# Fitting an antibody to the quinol monooxygenase YgiN

This site poses a mixed chemical problem. Greasy side chains, exposed backbone groups and acidic residues lie close together, so a binder must cover nonpolar surface while giving polar groups suitable partners. The target is YgiN from Bacillales, and the binder is an antibody Fv. Every structure and every effect on binding described here is computed, not measured.

Target sequence: MIIIHAYLTVNPSQREEFLEKAKRVVTGTQAEAGNISYQLYEDAEQPNTFVILEKWQDQAAVAHHQQTAHFIQFNQDAAGLLAGPAQVEFYHVADNK

Starting design: VH: QVQLVQSGAEVKKPGSSVKVSCKASGGSILSLSISWVRQAPGQGLEWMGWITAYIGTTNYAQKFQGRVIITADESSNTAYMELNSLKSEDTAVYYCAKHPSPIRIRGKRTPAFALDIWGQGTMVTVSS VL: DIVLTQTPLSLPVSLGDQASISCRSSQSLVDSNGNNLLHWYLQKPGQSPKLLIYKASNRASGVPDRFSGSGSGTDFTLKISRVEAEDLGVYFCSQMLKASNHTFGAGTKLELK

A model of the two together, with the target as the first chain:
Amino acid sequence: MIIIHAYLTVNPSQREEFLEKAKRVVTGTQAEAGNISYQLYEDAEQPNTFVILEKWQDQAAVAHHQQTAHFIQFNQDAAGLLAGPAQVEFYHVADNK
Amino acid sequence: QVQLVQSGAEVKKPGSSVKVSCKASGGSILSLSISWVRQAPGQGLEWMGWITAYIGTTNYAQKFQGRVIITADESSNTAYMELNSLKSEDTAVYYCAKHPSPIRIRGKRTPAFALDIWGQGTMVTVSS
Amino acid sequence: DIVLTQTPLSLPVSLGDQASISCRSSQSLVDSNGNNLLHWYLQKPGQSPKLLIYKASNRASGVPDRFSGSGSGTDFTLKISRVEAEDLGVYFCSQMLKASNHTFGAGTKLELK
Repeated sequence: MIIIHAYLTVNPSQREEFLEKAKRVVTGTQAEAGNISYQLYEDAEQPNTFVILEKWQDQAAVAHHQQTAHFIQFNQDAAGLLAGPAQVEFYHVADNK
Repeated sequence: QVQLVQSGAEVKKPGSSVKVSCKASGGSILSLSISWVRQAPGQGLEWMGWITAYIGTTNYAQKFQGRVIITADESSNTAYMELNSLKSEDTAVYYCAKHPSPIRIRGKRTPAFALDIWGQGTMVTVSS
Repeated sequence: DIVLTQTPLSLPVSLGDQASISCRSSQSLVDSNGNNLLHWYLQKPGQSPKLLIYKASNRASGVPDRFSGSGSGTDFTLKISRVEAEDLGVYFCSQMLKASNHTFGAGTKLELK
């Protein structure tokens, strides 16, 4: 199992557009066979600081995700909406209880 | 700790292109956002652009838009910066540098948007 | 573009002196969450820049406590309480308030008298 945290800092003036685009990638990603979960959260104390919490069955599922139309479209759209580069963390979980 | 090791010095003619590599070790490039910064001889630092490797999205400084291409290759664990239509003014040391992983300050994650680990630099000389 | 103006451009010192370097921004560097997005780097001769201070006042890992950063909005200061030989080099302030507009000051050379 692979856990991904994708941290996104969004320009305040573009918050509504970001949330609209993010809803589409969340919906499309949750339909992928290898996706266990995929959800957008916001830091309650830091407005426009978001994280996508992702759980994937394996690395093949992540590689497939990176090739989907909804992933590619979101990342093209998001490039103009972020205040800085995304910060991405990967965790390889060996225990499949 | 992540380390960034860049390709060696290059001498180029005006009008040509250069592609500088930045190999990551001690971590996967997929977890990195990489900026490219240059420094002309005796001059200050000039930011060129960044890439988030997992996503493949880029952002370029307006001055370099249309001339610079920043890419990342997962299989080689390497980022690249290509600068086209070289001029003598492009003679500089080119650095790659990573943006920090999320930092915990008093239990809170805080984005820094700084450049915490730098490659050793690559001298590119453009002369006829 | 956001312009960062450093003063002085050259700062001659004796070892053990206090040193103070100013960085002034053409625009406020405060983000919507109150963070001052101003950073300080040291470039020693023949080396890559190294991060000293991020977000105006936070020391990077391994940076001695003789380095301190202060200021907010448009006016920022880096102080060195007792200059050591390893502190000599060029100091740059930088900002990344907007994703496509990361800029640096011209640098301040800290050098022996």

HC and LC mark the binder's heavy and light chains, each numbered sequentially. Residues without either label belong to the target.

## Trial 1

Q: HC Tyr54 sits among Ile4, Gln66, Phe71, Val88 and Phe90 and hydrogen-bonds to Glu54. HC Ile55 touches Asn75, and HC Pro102 meets Tyr7 and Gln87. For predicted binding, is HC Y54F with I55V and P102H an improvement or a regression?

A: Neither; it performs about on par, and the starting design stays. HC Phe54 loses the Glu54 bond and Ile4 but reaches Val62, HC Val55 adds Phe71, and HC His102 only grazes Glu89. Gains and losses may cancel.

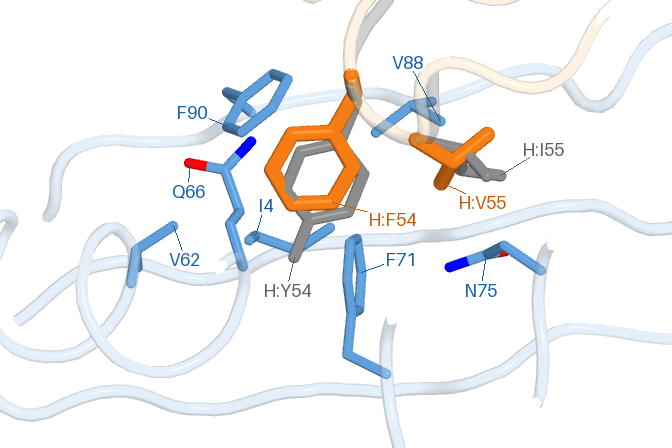
HC Y54F and I55V near Gln66, Phe71, Asn75 and Phe90, with old side chains gray, new ones orange and target residues blue. Each close-up shows one of several predicted models, with close polar atoms joined by dashes; only those that persist from model to model count as bonds in the text.

## Trial 2

Q: HC Ser33 touches Pro85 and hydrogen-bonds to the Ala86 backbone, while HC Thr58 and Asn59 skim Ala79. Where does HC S33M with T58R and N59R stand in predicted binding?

A: Far behind the best design so far. Neither arginine finds a firm partner, and both HC Met33 and nearby HC Thr52 fail to bond to Ala86. Methionine has no hydroxyl and may crowd this spot, though the arginines could share the blame.

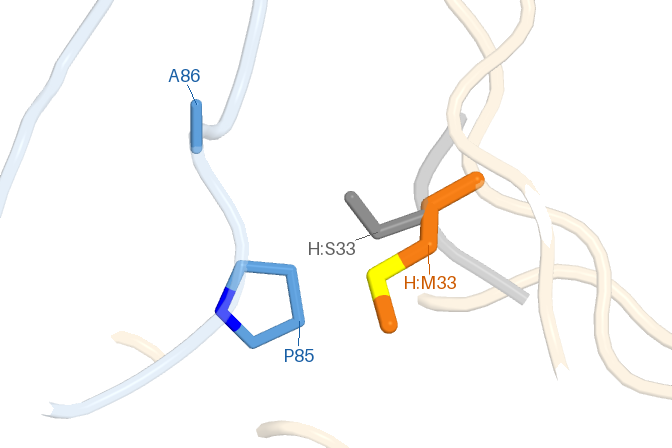
HC S33M beside Pro85 and Ala86.

## Trial 3

Q: HC Pro111, in CDR-H3, just brushes Thr9. How does HC P111L alter predicted recognition of the target?

A: Recognition improves, and the change is kept. Leucine lies against Tyr7 and Gln87, so its longer nonpolar side chain probably covers strand surface that proline cannot reach. HC Thr57 also gains contact with Ala78 and a bond to the Asn75 backbone.

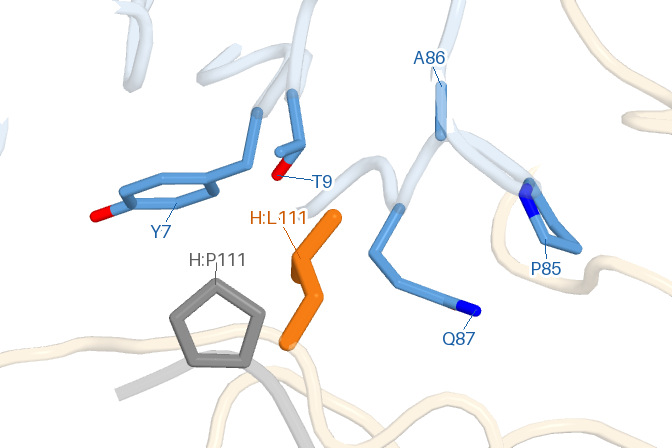
HC P111L with Tyr7, Thr9 and Gln87.

## Trial 4

Q: HC Leu30 touches Phe90, HC Ile55 now meets Phe71 and bonds to Asn75 through its backbone, and HC Pro102 rests on Tyr7 and Gln87. Does HC L30M with I55D and P102S compromise predicted binding?

A: Yes, it does. HC Met30 keeps Phe90, but HC Ser102 loses its hold and HC Asp55 puts a charge against Phe71. Lost packing and a partly buried carboxylate are both plausible costs.

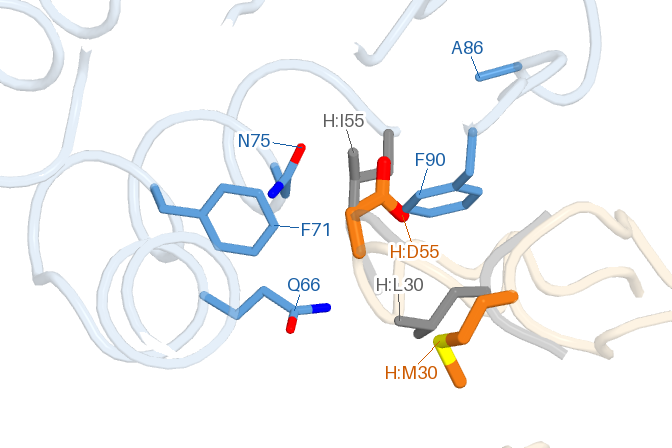
HC I55D and L30M with Phe71, Asn75 and Phe90.

## Trial 5

Q: HC Gly56, in CDR-H2, makes glancing contact with Asn75. Is HC G56R a predicted improvement or a regression?

A: Neither; it roughly ties and is not adopted. The arginine has no lasting target contact, which suggests that it points into solvent.

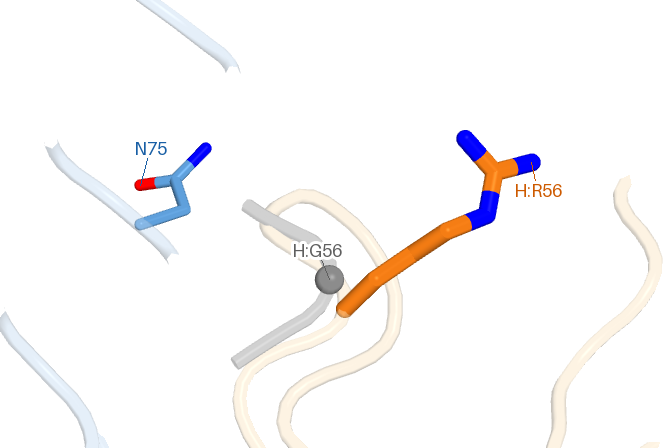
HC G56R near Asn75.

## Trial 6

Q: HC Gly56 grazes Asn75, while HC Lys108 touches Gln46 and forms a salt bridge with Glu45. Where does HC G56Y with K108S stand in predicted binding?

A: Behind the best design so far. HC Tyr56 finds no partner, and HC Ser108 only skims Asp43 and Gln46. Since position 56 tolerates arginine, the lost salt bridge is the likelier cause, although HC Thr57 also loses its Asn75 bond.

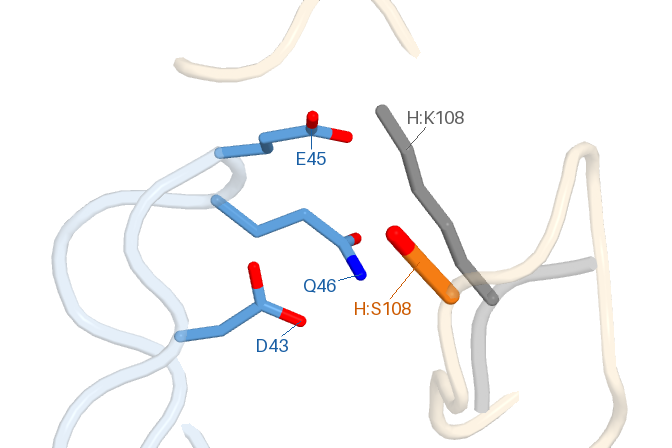
HC K108S with Asp43, Glu45 and Gln46.

## Trial 7

Q: HC Ser31, in CDR-H1, lies against Phe90. How does HC S31D alter predicted recognition?

A: Recognition worsens sharply. Aspartate still touches Phe90, but HC Tyr54 loses Phe71. A negative charge is probably costly beside an aromatic ring, especially with acidic Glu89 nearby.

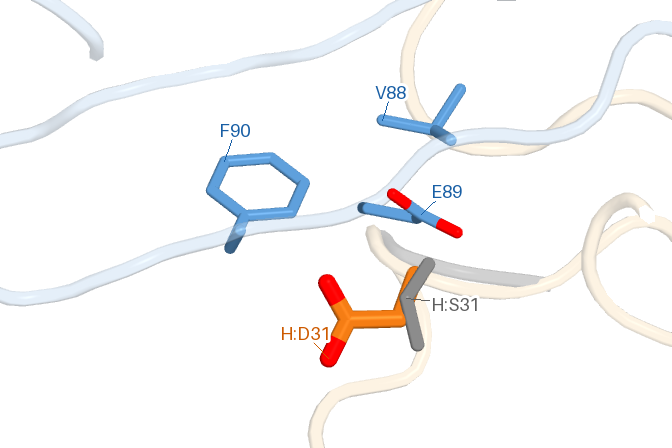
HC S31D beside Val88, Glu89 and Phe90.

## Trial 8

Q: The backbone of HC Pro100 hydrogen-bonds to Gln87. Does HC P100K compromise predicted binding?

A: No, it about matches the best design so far, which stays. Lysine only brushes Gln87, while HC Arg109 gains a bond to Tyr7. The original bond seems dispensable, or its loss is offset.

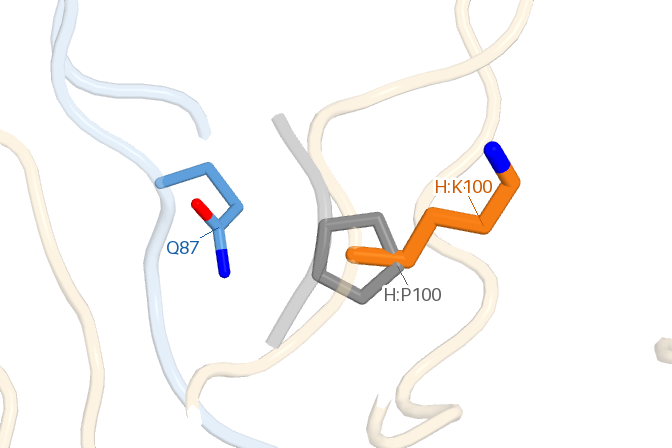
HC P100K next to Gln87.

## Trial 9

Q: HC Ser28 has no settled target contact, HC Ile55 meets Phe71 and Asn75, and HC Pro100 bonds to Gln87. Is HC S28F with I55L and P100Q a predicted improvement or a regression?

A: An improvement, and all three changes carry forward. HC Leu55 nestles against both Phe71 and Asn75, keeping its backbone bond. HC Phe28 stays clear of the target, and HC Gln100 grazes Gln87. A better fit for leucine is plausible, but no change is tested alone.

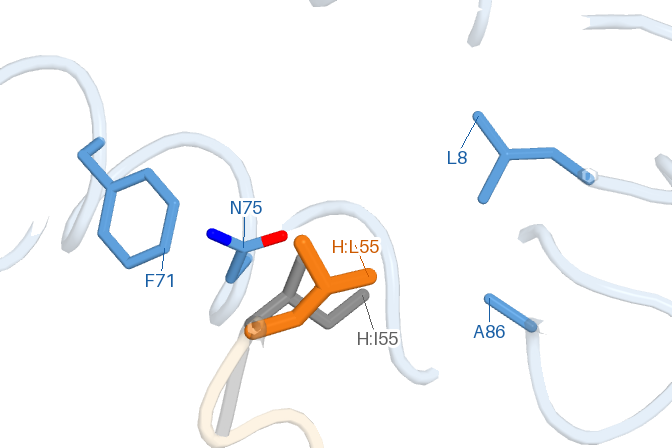
HC I55L among Leu8, Phe71, Asn75 and Ala86.

## Trial 10

Q: HC Leu55 contacts Phe71 and Asn75. LC Ala99, in CDR-L3, touches Ala83 and shares a backbone-to-backbone hydrogen bond with it. Where does HC L55P with LC A99Y stand in predicted binding?

A: Far behind. LC Tyr99 spreads along the stretch from Ala79 to Gly84 but loses the backbone bond. HC Pro55 keeps its contacts, yet HC Tyr54 loses its bond to Gln66. Proline may distort CDR-H2, and tyrosine may push CDR-L3 out of place.

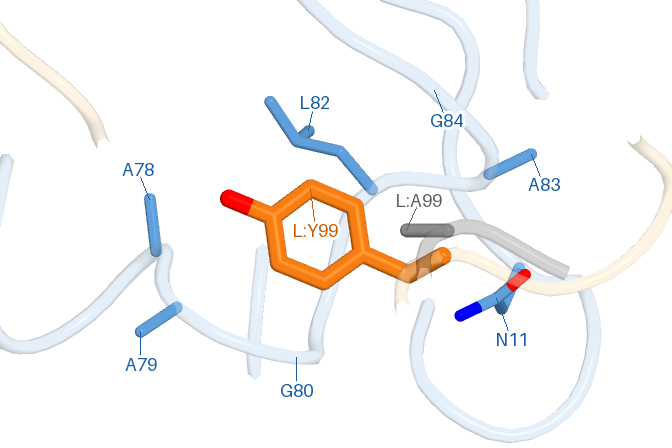
LC A99Y with Ala79, Gly80, Leu82, Ala83 and Gly84.

## Trial 11

Q: HC Ser33 touches Pro85 and bonds to the Ala86 backbone. How does HC S33T alter predicted recognition?

A: Recognition worsens. Threonine keeps both interactions, but HC Thr52 loses its Ala86 bond and HC Trp50 loses Gly84, just as in the methionine variant. Even one extra methyl group seems enough to displace the neighbours.

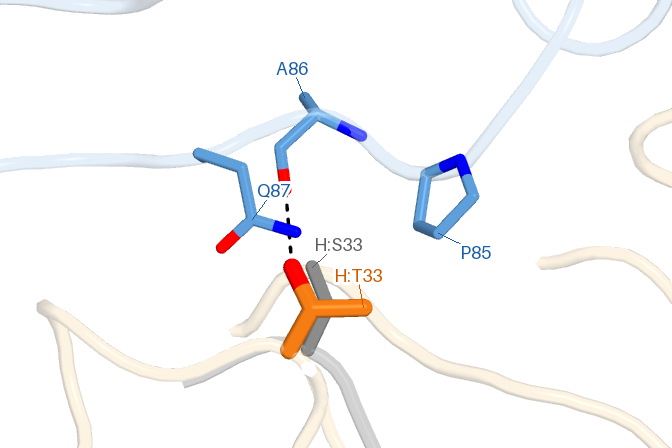
HC S33T beside Pro85, Ala86 and Gln87.

## Trial 12

Q: HC Phe113 covers Thr9, Ala83, Gly84 and Pro85. LC Asn33 touches Gln46 and bonds to the Pro47 backbone. Does HC F113L with LC N33S compromise predicted binding?

A: Yes. HC Leu113 only skims Gly84 and Pro85, and LC Ser33 falls out of contact. Both replacements are probably too small for their sites, and either could explain the loss.

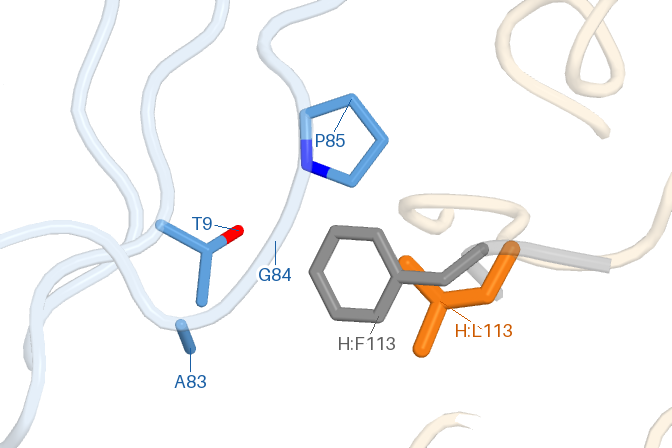
HC F113L with Thr9, Ala83, Gly84 and Pro85.

## Trial 13

Q: HC Ser101 grazes Gln87, HC Phe113 covers Thr9 and Ala83 to Pro85, and LC Ala99 bonds to Ala83. Is HC S101G and F113S with LC A99W a predicted improvement or a regression?

A: A large regression. HC Gly101 gains a backbone bond to Gln87, but HC Ser113 leaves the target and HC Pro102 slips off Tyr7 and Gln87. LC Trp99, like tyrosine, trades the Ala83 bond for broader contact. That added bulk apparently cannot repay the losses.

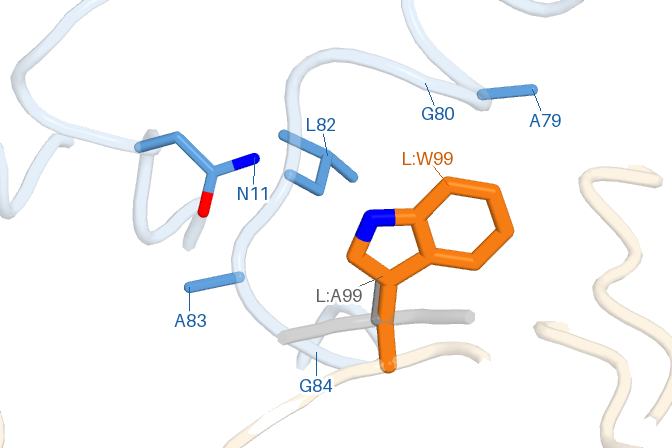
LC A99W with Gly80, Leu82, Ala83 and Gly84.

## Trial 14

Q: HC Leu55 lies against Phe71 and Asn75, and HC His99 against Pro85. Where does HC L55M with H99Y stand in predicted binding?

A: Ahead of the best design so far, so both changes are kept. HC Met55 exchanges Phe71 for Leu8 and retains Asn75, while HC Tyr99 stays on Pro85. Flexible methionine may reach further between helix and strand, and aromatic rings suit proline, so either change could help.

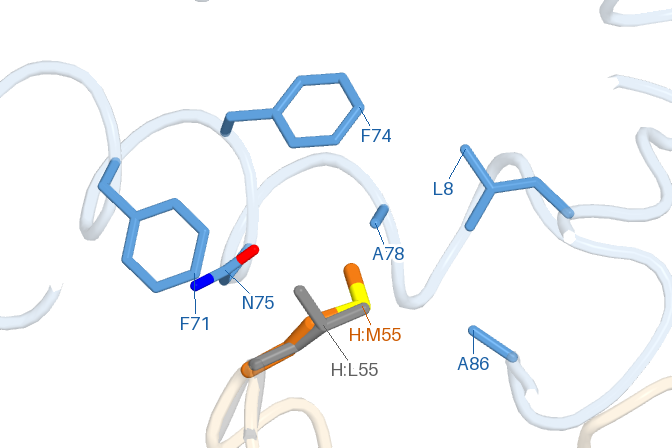
HC L55M among Leu8, Phe71, Phe74 and Asn75.

## Trial 15

Q: HC Phe113 covers Thr9 and Ala83 to Pro85, LC Asn33 bonds to Pro47, and LC Ala99 bonds to Ala83. How does HC F113Q with LC N33H and A99M alter predicted recognition?

A: Recognition worsens. LC His33 preserves asparagine's contacts, but HC Gln113 merely brushes Ala83, and LC Met99 shifts to Gly80 and Leu82 without the backbone bond. The missing ring and bond are again the likely costs.

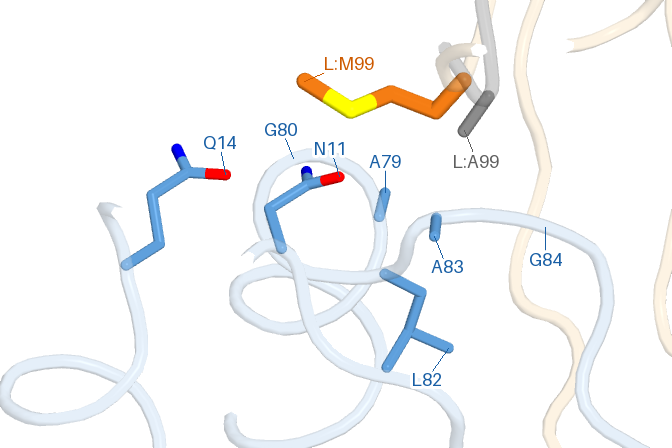
LC A99M with Gly80, Leu82 and Ala83.

## Trial 16

Q: HC Phe28 now touches Phe90, and HC Ser33 still meets Pro85 and bonds to Ala86. Does HC F28V with S33V compromise predicted binding?

A: Yes, severely. HC Val28 cannot reach Phe90. HC Val33 keeps Pro85 but has no hydroxyl for Ala86, and HC Trp50 and Thr52 lose their hold on Gly84 and Ala86 once more. The repeated pattern points to crowding at position 33, though position 28 may contribute.

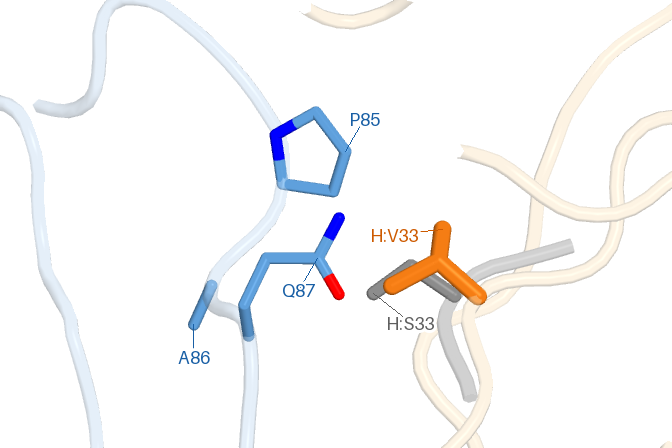
HC S33V beside Pro85, Ala86 and Gln87.

## Trial 17

Q: HC Tyr99 rests on Pro85, HC Gln100 grazes Gln87, and HC Ile105 has no stable target contact. Is HC Y99H with Q100A and I105D a predicted improvement or a regression?

A: Neither; it is about level and is not adopted. HC His99 keeps Pro85, HC Ala100 bonds to Gln87 through its backbone, and HC Asp105 stays away. The tie hints that methionine matters more than tyrosine in trial 14, though the accompanying changes leave this uncertain.

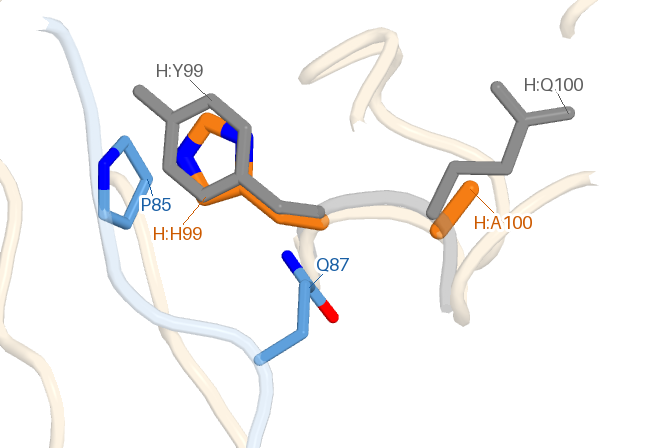
HC Y99H and Q100A with Pro85 and Gln87.

## Trial 18

Q: HC Met55 meets Leu8 and Asn75, HC Tyr99 meets Pro85, and HC Leu111 meets Tyr7 and Gln87. Where does HC M55F with Y99H and L111Q stand in predicted binding?

A: Behind. HC Phe55 adds Ala6, Phe71 and Ala86, but HC Thr57 loses its Asn75 bond and Ala78 contact. HC His99 keeps Pro85, while HC Gln111 gives up Tyr7 and bonds to Thr9. The ring at position 55 may be too bulky, or the lost cover on Tyr7 may dominate.

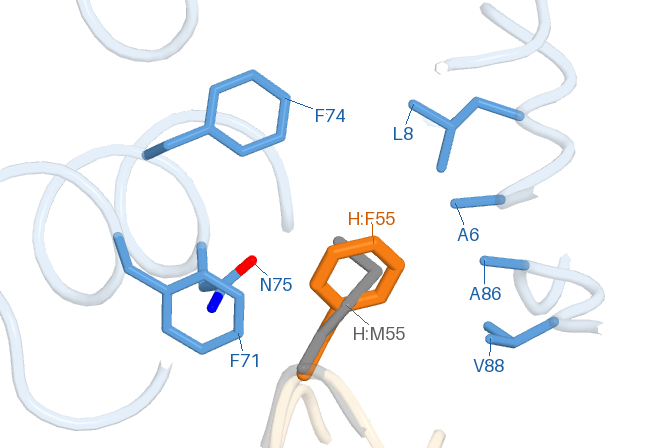
HC M55F among Ala6, Leu8, Phe71, Asn75 and Ala86.

## The final design

The best design overall comes from trial 14 and is predicted to bind far better than the start, with a confidently modelled interface. It carries HC S28F, I55M, H99Y, P100Q and P111L.

Final sequence: VH: QVQLVQSGAEVKKPGSSVKVSCKASGGFILSLSISWVRQAPGQGLEWMGWITAYMGTTNYAQKFQGRVIITADESSNTAYMELNSLKSEDTAVYYCAKYQSPIRIRGKRTLAFALDIWGQGTMVTVSS VL: DIVLTQTPLSLPVSLGDQASISCRSSQSLVDSNGNNLLHWYLQKPGQSPKLLIYKASNRASGVPDRFSGSGSGTDFTLKISRVEAEDLGVYFCSQMLKASNHTFGAGTKLELK

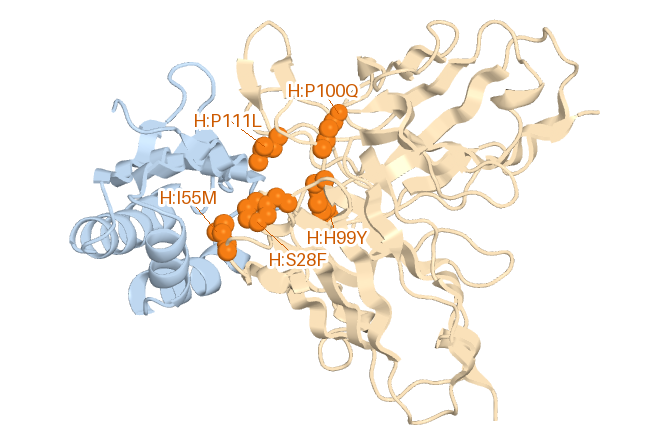
The final complex, with the target pale blue, the binder pale orange and side chains that differ from the start as orange spheres.

## What this target wants

The predictions favor a close fit along Ala83 to Gln87. Small HC Ser33 and Thr52 bond to the Ala86 backbone, LC Ala99 bonds to Ala83, and aromatic HC Trp50 and Phe113 cover Gly84 and Pro85.

Nonpolar side chains suit the neighbouring surfaces: leucine at HC 111 over Tyr7, proline at HC 102, methionine or leucine at HC 55, and an aromatic ring at HC 54 among Phe71, Val88 and Phe90. At the edge, HC Lys108 supplies a positive charge for Glu45. HC 56 and 100 appear more permissive.

The predictions argue against enlarging HC Ser33 or placing aspartate at HC 31. With less certainty, because these changes come in groups, they also disfavor aspartate, proline or phenylalanine at HC 55, bulk at LC 99, and the loss of HC Phe113 or Lys108. Extra contact tends not to pay when it costs a hydrogen bond to the target's backbone.